Scientist: What is the starting design, and how does it sit on its target?

Colleague: It is an 83-residue minibinder that lays two helices against a bacterial EthD domain-containing protein. The structures and binding effects we discuss are all computed predictions, not measurements.

Scientist: The target's sequence is: MIKRVSFLRRKEGMDREAFLAHWTGPHAAIVRQLPGLRGLRFGRVQSWTPEEAAWDGVGEVWFDSIEAAHEAFATEPYLAMLIADRKLFIGEAQSCFVEEQTVVPPPDGR

The binder starts as: NKKKKKKEKRIKQLLEMLKFAEEMIKIASKYRKKVKKKLKKAKKKGASPKTIDYLEAELFMLDIMLAFFKEMRARVLEELKRQ

Predicted starting complex, target first:
Amino acid sequence: MIKRVSFLRRKEGMDREAFLAHWTGPHAAIVRQLPGLRGLRFGRVQSWTPEEAAWDGVGEVWFDSIEAAHEAFATEPYLAMLIADRKLFIGEAQSCFVEEQTVVPPPDGR
Amino acid sequence: NKKKKKKEKRIKQLLEMLKFAEEMIKIASKYRKKVKKKLKKAKKKGASPKTIDYLEAELFMLDIMLAFFKEMRARVLEELKRQ
């Protein structure tokens, strides 16, 4: 099991609530249909250290492997949809893959 | 002037949302046709139940996305009429 973590900044001039609405609505409607998707979580950033480097959101997506994730995101129609989708709301994005090790279980099913 | 400029910005945003929803519907419809053709051919060939189930799941997922974006289009069109 692998997790893809994405850090997102809204495009310049976009209202933060409009960004969050699109991210959790239309964008999520595409992403939740990706083949091999095992989990999807959105985090609304509340603070950042240092503040000047702040992102608007942190997305988490689980797949069986990095290869499964790459194949899913390259699968049509999702690839074409996500290319058009990001133009509406994303100003900058960075991502990485992490292998998780639970040291203390999170509350409420995570 | 401030009221007029605010209304113009809102209309522009709604038009961008409409264009996006229509693009998503167009893409999903195109791929739904492709999957439907694949499914028809797979049934004709006597493909495995696993292959048939996979293609039917793809079709179902495309129908879910179509429903979502058609609803988005309807809401945006209704909001545009109120402007």
């Amino acid at each position: 099991m692998i997790k893809r973590v994405s850090f997102l900044r809204r495009k310049e001039g976009m209202d933060r609530e409009a960004f969050l609405a699109h991210w959790t609505g239309p964008h999520a409607a595409i992403v939740r249909q990706l083949p091999g998707l095992r989990g999807l979580r959105f985090g609304r950033v509340q603070s950042w250290t240092p503040e000047e480097a702040a992102w608007d959101g942190v997305g988490e997506v689980w797949f069986d492997s990095i290869e499964a994730a790459h194949e899913a995101f390259a699968t049509e129609p999702y690839l074409a949809m996500l290319i058009a989708d990001r133009k509406l709301f994303i100003g900058e994005a960075q991502s990485c893959f992490v292998e998780e090790q639970t040291v203390v279980p999170p509350p409420d099913g995570r | 002037n401030k009221k007029k400029k605010k209304k113009e910005k809102r209309i522009k945003q709604l038009l961008e949302m409409l264009k996006f929803a229509e693009e998503m519907i167009k893409i999903a419809s195109k791929y739904r046709k492709k999957v439907k053709k694949k499914l028809k051919k797979a049934k004709k060939k006597g493909a495995s139940p696993k292959t048939i189930d996979y293609l039917e799941a793809e079709l179902f997922m495309l129908d879910i996305m179509l429903a979502f974006f058609k609803e988005m289009r309807a809401r945006v069109l209704e909001e545009l009429k109120r402007q």

Which residues meet?

Colleague: On the binder's first helix, Phe20 rests against target His22, Asp85 and Leu88, Met24 and Ile27 share target Met81, and Tyr31 meets target Glu76 and Pro77. On its second, Met61 and Met65 reach target Gln33, Leu62 meets target Pro77, and Phe68, Phe69 and Met72 gather around target Pro26.

Scientist: Is predicted binding worse or better with Glu23Gln in the binder?

Colleague: Better. Both side chains only graze target Ala84 from the first helix, so contacts don't explain it. Removing a negative charge near target Asp85 may help. This variant becomes the parent sequence, which receives further mutations until something outperforms it.

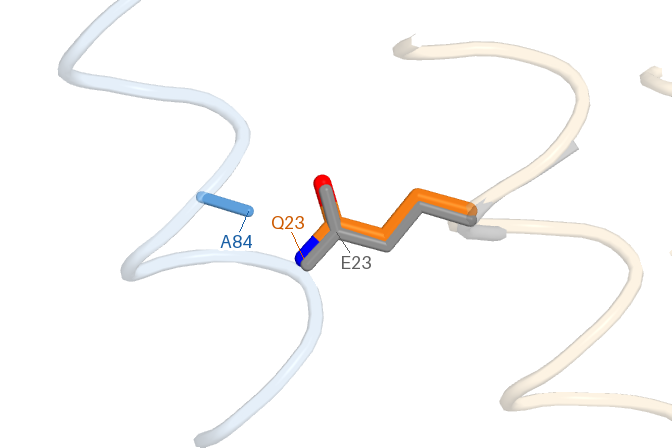
Glu23Gln beside target Ala84, with the old side chain gray, the new one orange and target residues blue. Each close-up shows one of several predicted models, with close polar atoms joined by dashes; the text follows the consensus of the predictions, so the two can differ.

Scientist: Does Gln13Val reduce predicted binding?

Colleague: Yes, greatly. On the first helix, Gln13 brushes target Ala18, while valine has no stable contact. So small a loss hardly explains the drop, though valine's branching may suit the helix poorly.

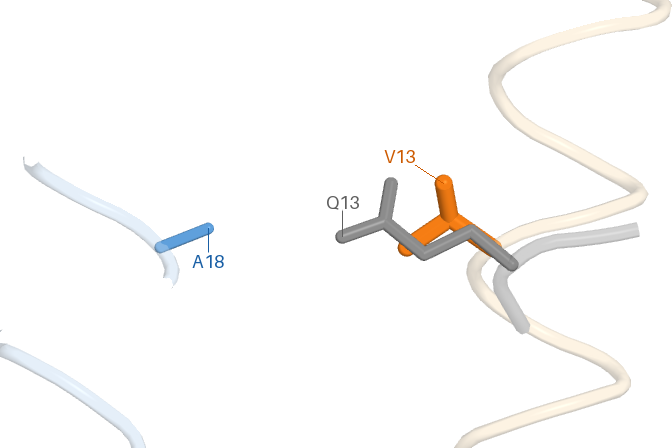
Gln13Val with target Ala18.

Scientist: After Met61Thr, Phe68Met and Phe69Met, is binding expected to go down?

Colleague: Yes, a long way, and the binder can't be placed reliably. In the parent sequence, Met61 lies against target Gln33, and the two rings cover the target's Gly25, Pro26, Ala29 and Ile30. Flexible methionines may fit there less well, but no one mutation can be blamed.

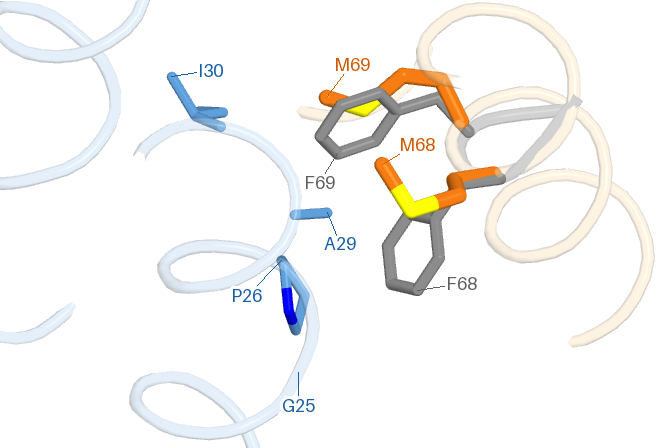
Phe68Met and Phe69Met laid onto the parent's pose, with target Gly25, Pro26, Ala29 and Ile30.

Scientist: Does the prediction get worse or better with Phe20His?

Colleague: Far worse, with no dependable binding position. Phe20 sits against target His22, Asp85 and Leu88. Histidine keeps a ring but is smaller and more polar, which suggests this spot needs a broad hydrophobic face.

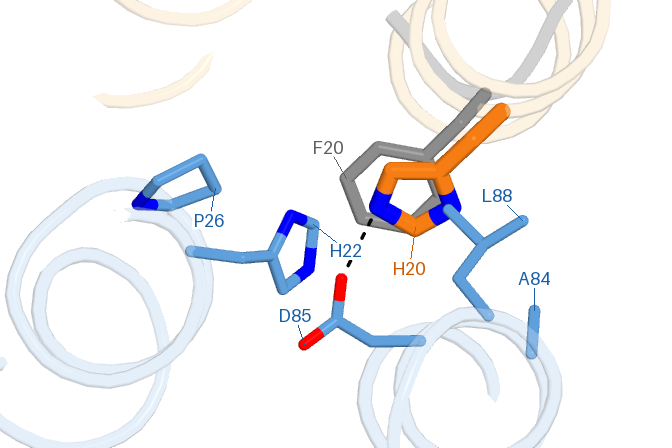
Phe20His with target His22, Pro26, Ala84, Asp85 and Leu88.

Scientist: Do Met24Gln, Leu62Lys and Phe69Ile weaken computed binding?

Colleague: Yes, severely, and the binder's placement becomes uncertain. The original residues cover target Met81, Pro77, and Pro26 with Ile30, respectively. Putting polar or charged groups against those nonpolar surfaces could be costly, as could losing the ring.

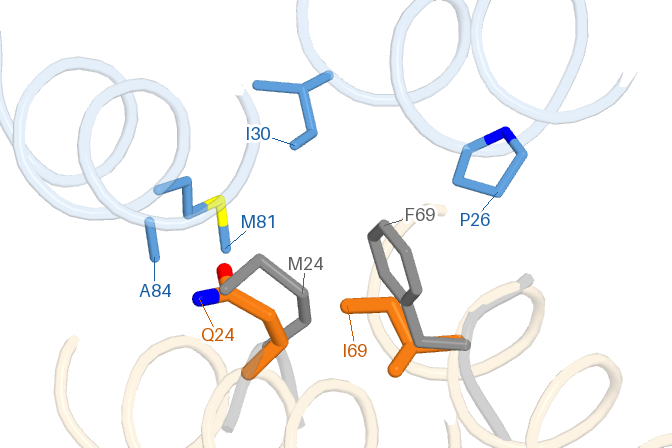
Met24Gln and Phe69Ile superimposed on the parent's pose, with target Pro26, Ile30, Met81 and Ala84.

Scientist: With Phe20Asn, Ile27Met and Phe69Pro, does predicted binding fall?

Colleague: It falls steeply, and no trustworthy arrangement emerges. Both rings are removed, and the side chain against target Ala80 and Met81 changes shape. Proline also lacks the backbone hydrogen a helix needs, so several causes are plausible.

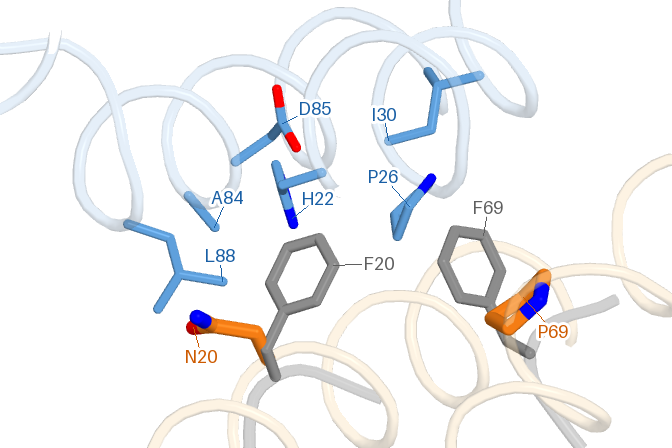
Phe20Asn and Phe69Pro laid onto the parent's pose, with target His22, Pro26, Ile30, Ala84, Asp85 and Leu88.

Scientist: Is modelled binding worse or better with Ile64Phe?

Colleague: Worse. Ile64, on the second helix, skims target Gln33, and phenylalanine only skims Arg32 and Gln33. The larger ring apparently finds nowhere to bury itself on this polar edge. The parent sequence still carries just Glu23Gln.

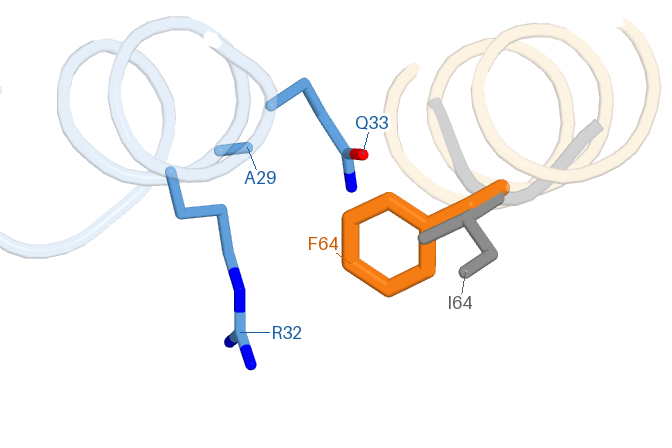
Ile64Phe with target Ala29, Arg32 and Gln33.

Scientist: Do Gln23Ile, Met61Gln and Phe68Ile reduce predicted binding?

Colleague: No, they increase it, and this becomes the parent sequence. Position 23 goes from grazing target Ala84 to nestling against Leu88, a natural hydrophobic partner. Gln61 hydrogen-bonds to target Gln33, where methionine simply leaned on it. Ile68 gives up the ring's contacts with target Gly25, Pro26 and Ala29 and only brushes Gln33.

Elsewhere, binder Lys9 gains a salt bridge to target Asp15, Lys19 reaches target Leu88, and Phe20 adds target Pro26. Binder Phe69 and Met72 lose their close contact with that proline, and Phe69 also leaves target Ile30. The first helix seems to take on more of the work, though the credit belongs to the mutations as a set.

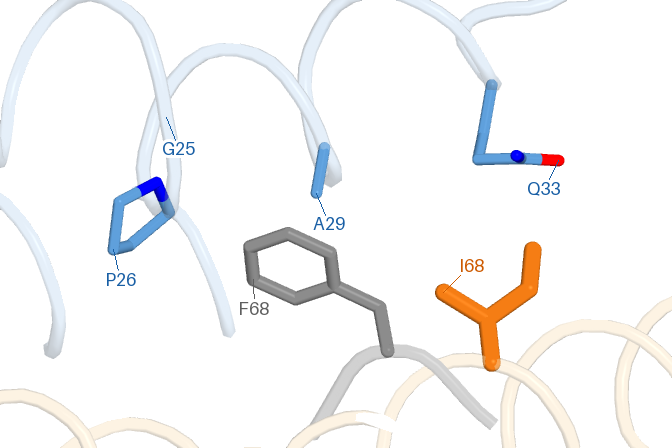
Phe68Ile with target Gly25, Pro26, Ala29 and Gln33.

Scientist: After Lys9Arg, Ala28Leu and Met65Trp, is binding expected to drop?

Colleague: Yes, sharply. Arg9 loses the salt bridge to target Asp15. Leu28 presses on target Pro77 and Met81, where alanine only brushed Met81, but Trp65 abandons methionine's place among target Pro77, Tyr78 and Met81 for Gln33. Binder Met24 also loses target Ile30. The added bulk may crowd the middle of the interface.

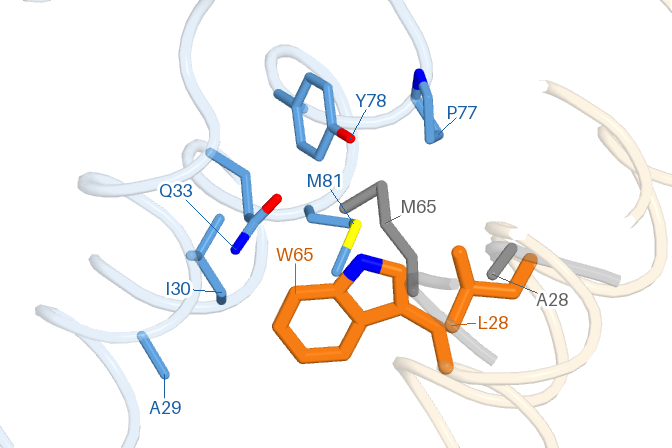
Met65Trp and Ala28Leu with target Ala29, Ile30, Gln33, Pro77, Tyr78 and Met81.

Scientist: Is the computed result worse or better with Gln13Glu, Lys19Ile and Tyr31His?

Colleague: Much worse. Position 13 has no lasting contact either way, and Ile19 loses lysine's contact with target Leu88. Tyr31 hydrogen-bonds to target Glu76 and lies against Pro77 and Ala80; histidine keeps only Pro77 and bonds to Tyr78 instead. The binder's Lys9 salt bridge and Ile23 contact also go, so the new bond probably doesn't repay the losses.

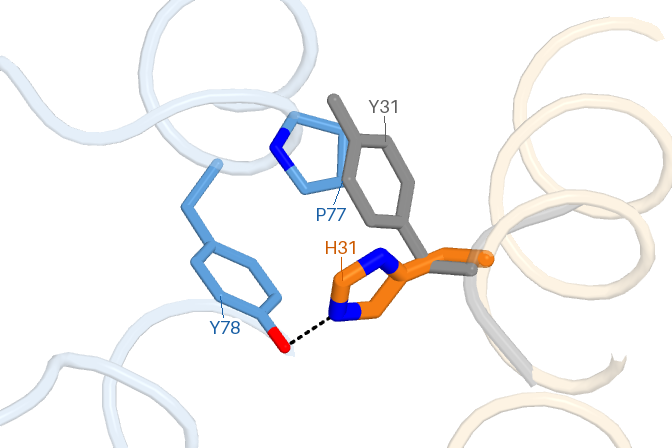
Tyr31His with target Pro77 and Tyr78, the old binder laid onto the new pose.

Scientist: Do Phe20Met, Tyr31Glu and Leu62Lys lower predicted binding?

Colleague: Yes, greatly, and the binder shifts. Met20 touches only target Ala84 and Leu88, losing the ring's reach to His22, Pro26, Ile30 and Asp85. Glu31 keeps target Pro77 but loses the bond to Glu76, which it might repel. Lys62 trades target Pro77 for hydrogen bonds to Gln33 and Tyr78. New polar bonds seem a poor exchange for the original fit.

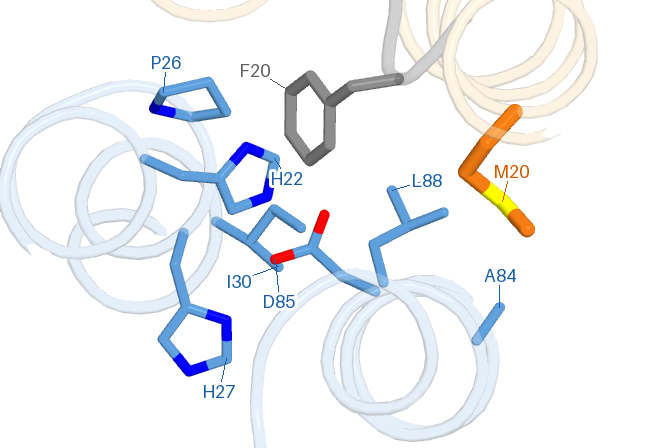
Phe20Met with target His22, Pro26, His27, Ile30, Ala84, Asp85 and Leu88.

Scientist: With Phe20His, Tyr31Phe and Leu62Tyr, does modelled binding go down?

Colleague: Yes, far down, again with a shifted binder. His20 hydrogen-bonds to target Asp85 but leaves His22, Pro26 and Ile30. Phe31 lacks the hydroxyl to bond with target Glu76, while Tyr62 stays against target Pro77. The result agrees with Phe20His alone, but the other mutations may contribute.

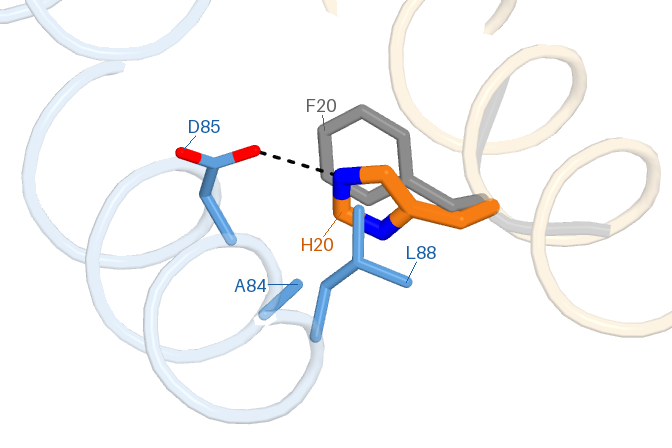
Phe20His with target Ala84, Asp85 and Leu88, the old binder laid onto the new pose.

Scientist: Is binding predicted to be worse or better with Tyr31Asn, Leu62Tyr and Met72Tyr?

Colleague: Far worse, with no credible placement. Asparagine is probably too short to reproduce Tyr31's hold on target Glu76, Pro77 and Ala80. New rings also replace Leu62, against target Pro77, and Met72, which only grazes target Pro26 and Ala29. Their effects can't be separated.

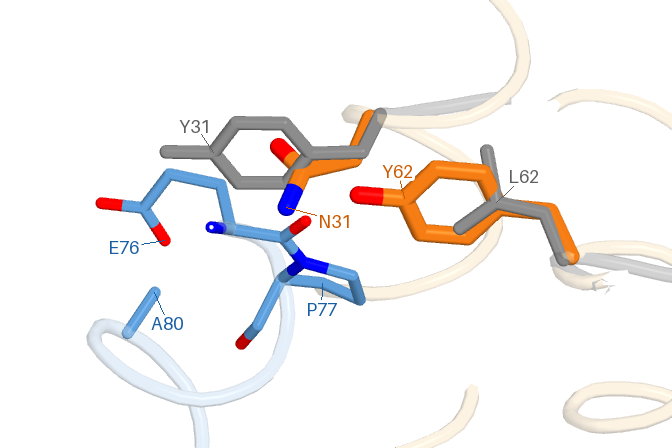
Tyr31Asn and Leu62Tyr superimposed on the parent's pose, with target Glu76, Pro77 and Ala80.

Scientist: Do Leu62Met, Met65Ile and Phe69Trp reduce computed binding?

Colleague: Yes, heavily, and where the binder sits is unclear. In the parent sequence, these second-helix residues together cover target Pro77, Tyr78 and Met81. All the replacements are hydrophobic, so shape probably matters as much as greasiness here.

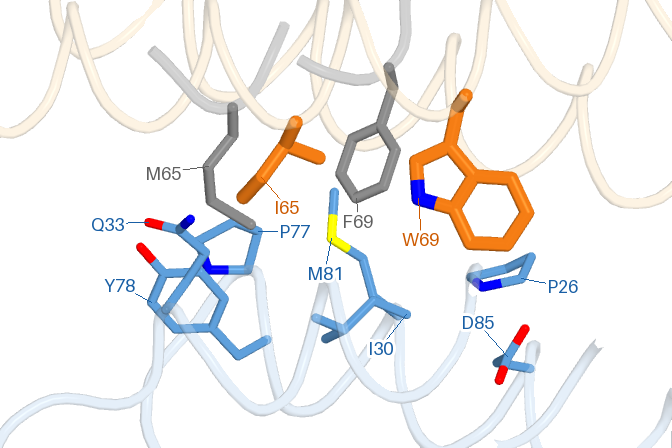
Met65Ile and Phe69Trp with target Pro26, Ile30, Gln33, Pro77, Tyr78, Met81 and Asp85.

Scientist: After Lys9Arg, Ile27Leu and Gln61Lys, is binding expected to decline?

Colleague: Yes, plainly. Arg9 only brushes target Gly13, losing the salt bridge to Asp15. Leu27 keeps target Ala80 and Met81, and Lys61 still hydrogen-bonds to target Gln33, through that residue's backbone. Binder Lys19 and Ile23 both come off target Leu88, and a looser first helix may outweigh the second helix's new contacts with target Pro26, Ala29 and Tyr78.

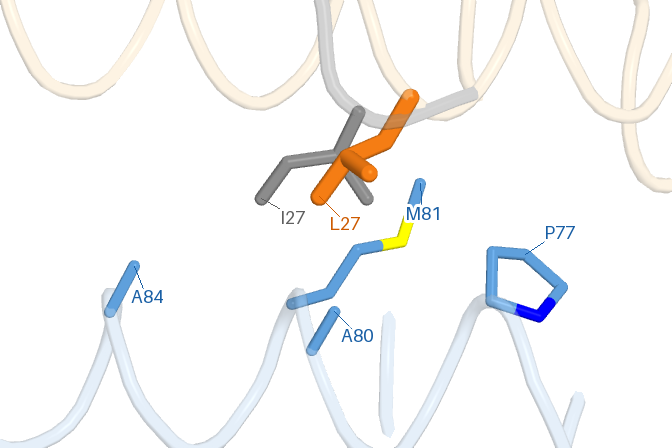
Ile27Leu with target Pro77, Ala80, Met81 and Ala84.

Scientist: Is the prediction worse or better with Leu62Tyr alone?

Colleague: Much worse. Tyrosine touches target Pro77 just as leucine does, but the binder moves. Its Lys9 loses target Asp15, Lys19 loses target Leu88, and Phe20 loses target Pro26. I infer that the larger ring fits only by displacing distant contacts.

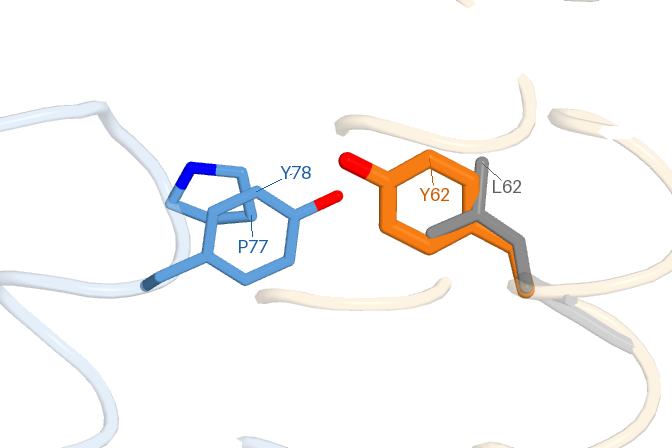
Leu62Tyr with target Pro77 and Tyr78, the old binder laid onto the new pose.

Scientist: Do Gln61Lys, Phe69Tyr and Met72Phe weaken predicted binding?

Colleague: Yes, drastically, leaving no reliable model of the complex. They replace the glutamine bonded to target Gln33, add a hydroxyl to the ring against target Met81, and put a rigid ring near target Pro26 and Ala29. Burying that hydroxyl could be costly, but the cause is unresolved.

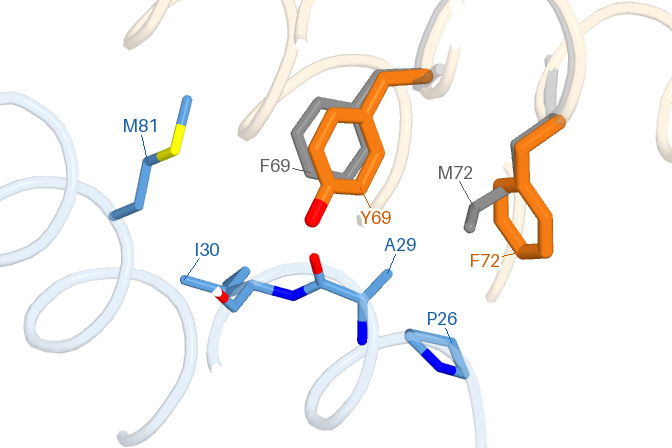
Phe69Tyr and Met72Phe laid onto the parent's pose, with target Pro26, Ala29, Ile30 and Met81.

Scientist: With Gln61Leu, does computed binding go down?

Colleague: Yes, a long way. Leucine's side chain can't make the hydrogen bond to target Gln33 and merely skims Tyr78. The earlier methionine and lysine both reach Gln33, so an unbranched chain's reach may matter along with the bond.

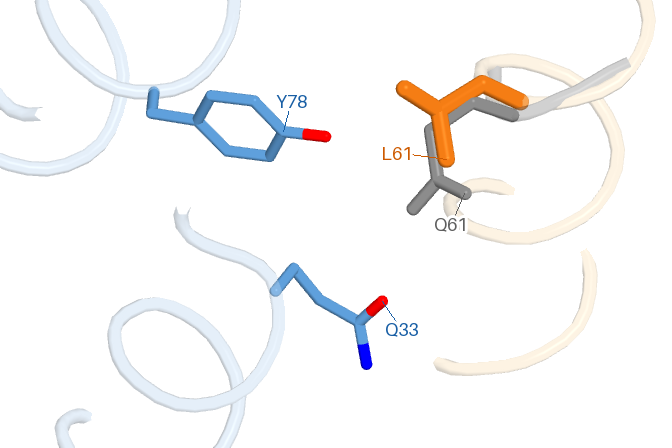
Gln61Leu with target Gln33 and Tyr78.

Scientist: Is modelled binding worse or better with Lys19Ser, Ile27Val and Met65Tyr?

Colleague: Far worse, and the binder finds no convincing position. Serine and valine shorten the side chains that meet target Leu88 and the Ala80 and Met81 patch. Tyrosine puts a stiff ring where methionine fits among target Pro77, Tyr78 and Met81. Gaps and crowding could both contribute.

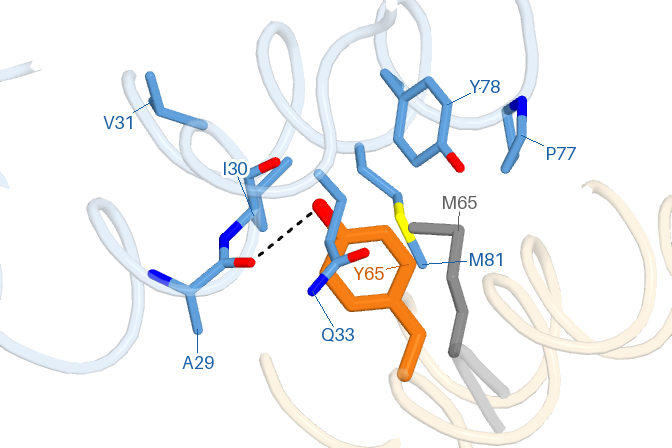
Met65Tyr with target Ala29, Ile30, Val31, Gln33, Pro77, Tyr78 and Met81.

Scientist: Which design comes out best overall?

Colleague: The one carrying Glu23Ile, reached by way of glutamine, with Met61Gln and Phe68Ile. It is predicted to bind far better than the start, with a confidently modelled interface. Its sequence is: NKKKKKKEKRIKQLLEMLKFAEIMIKIASKYRKKVKKKLKKAKKKGASPKTIDYLEAELFQLDIMLAIFKEMRARVLEELKRQ

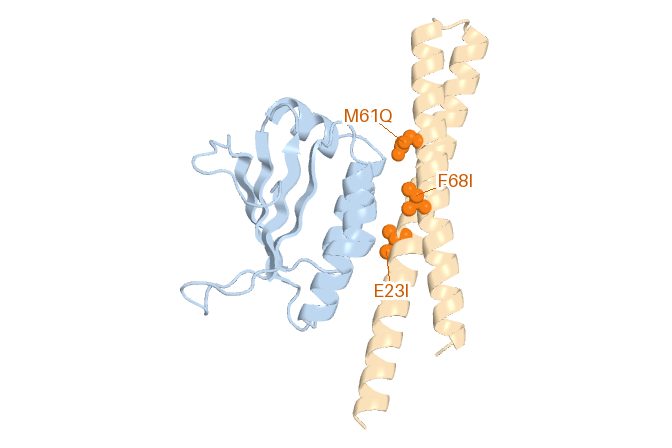
The whole final complex, with the target pale blue, the binder pale orange and side chains that differ from the start as orange spheres.

Scientist: So what does this target want from a binder?

Colleague: The predictions favor a closely fitted hydrophobic center with polar contacts at its edges. Single mutations give the clearest support for three binder residues: Phe20, spanning target His22, Pro26, Ile30, Asp85 and Leu88; the compact Leu62 against target Pro77; and Gln61, hydrogen-bonded to target Gln33.

The remaining preferences rest on contacts and combined mutations, so they are less certain. Binder Met24, Ile27, Met65 and Phe69 surround target Met81 with nonpolar surface, while Ile23 and Lys19 cover target Leu88. At the edges, binder Tyr31 offers a hydroxyl to target Glu76, and Lys9 a positive charge to target Asp15.

The predictions disfavor smaller or polar replacements for binder Phe20, rings at 62 or 64 and probably 65, leucine at 61, valine at 13 and glutamate at 23. They also argue against gaining a hydrogen bond at the cost of the hydrophobic fit.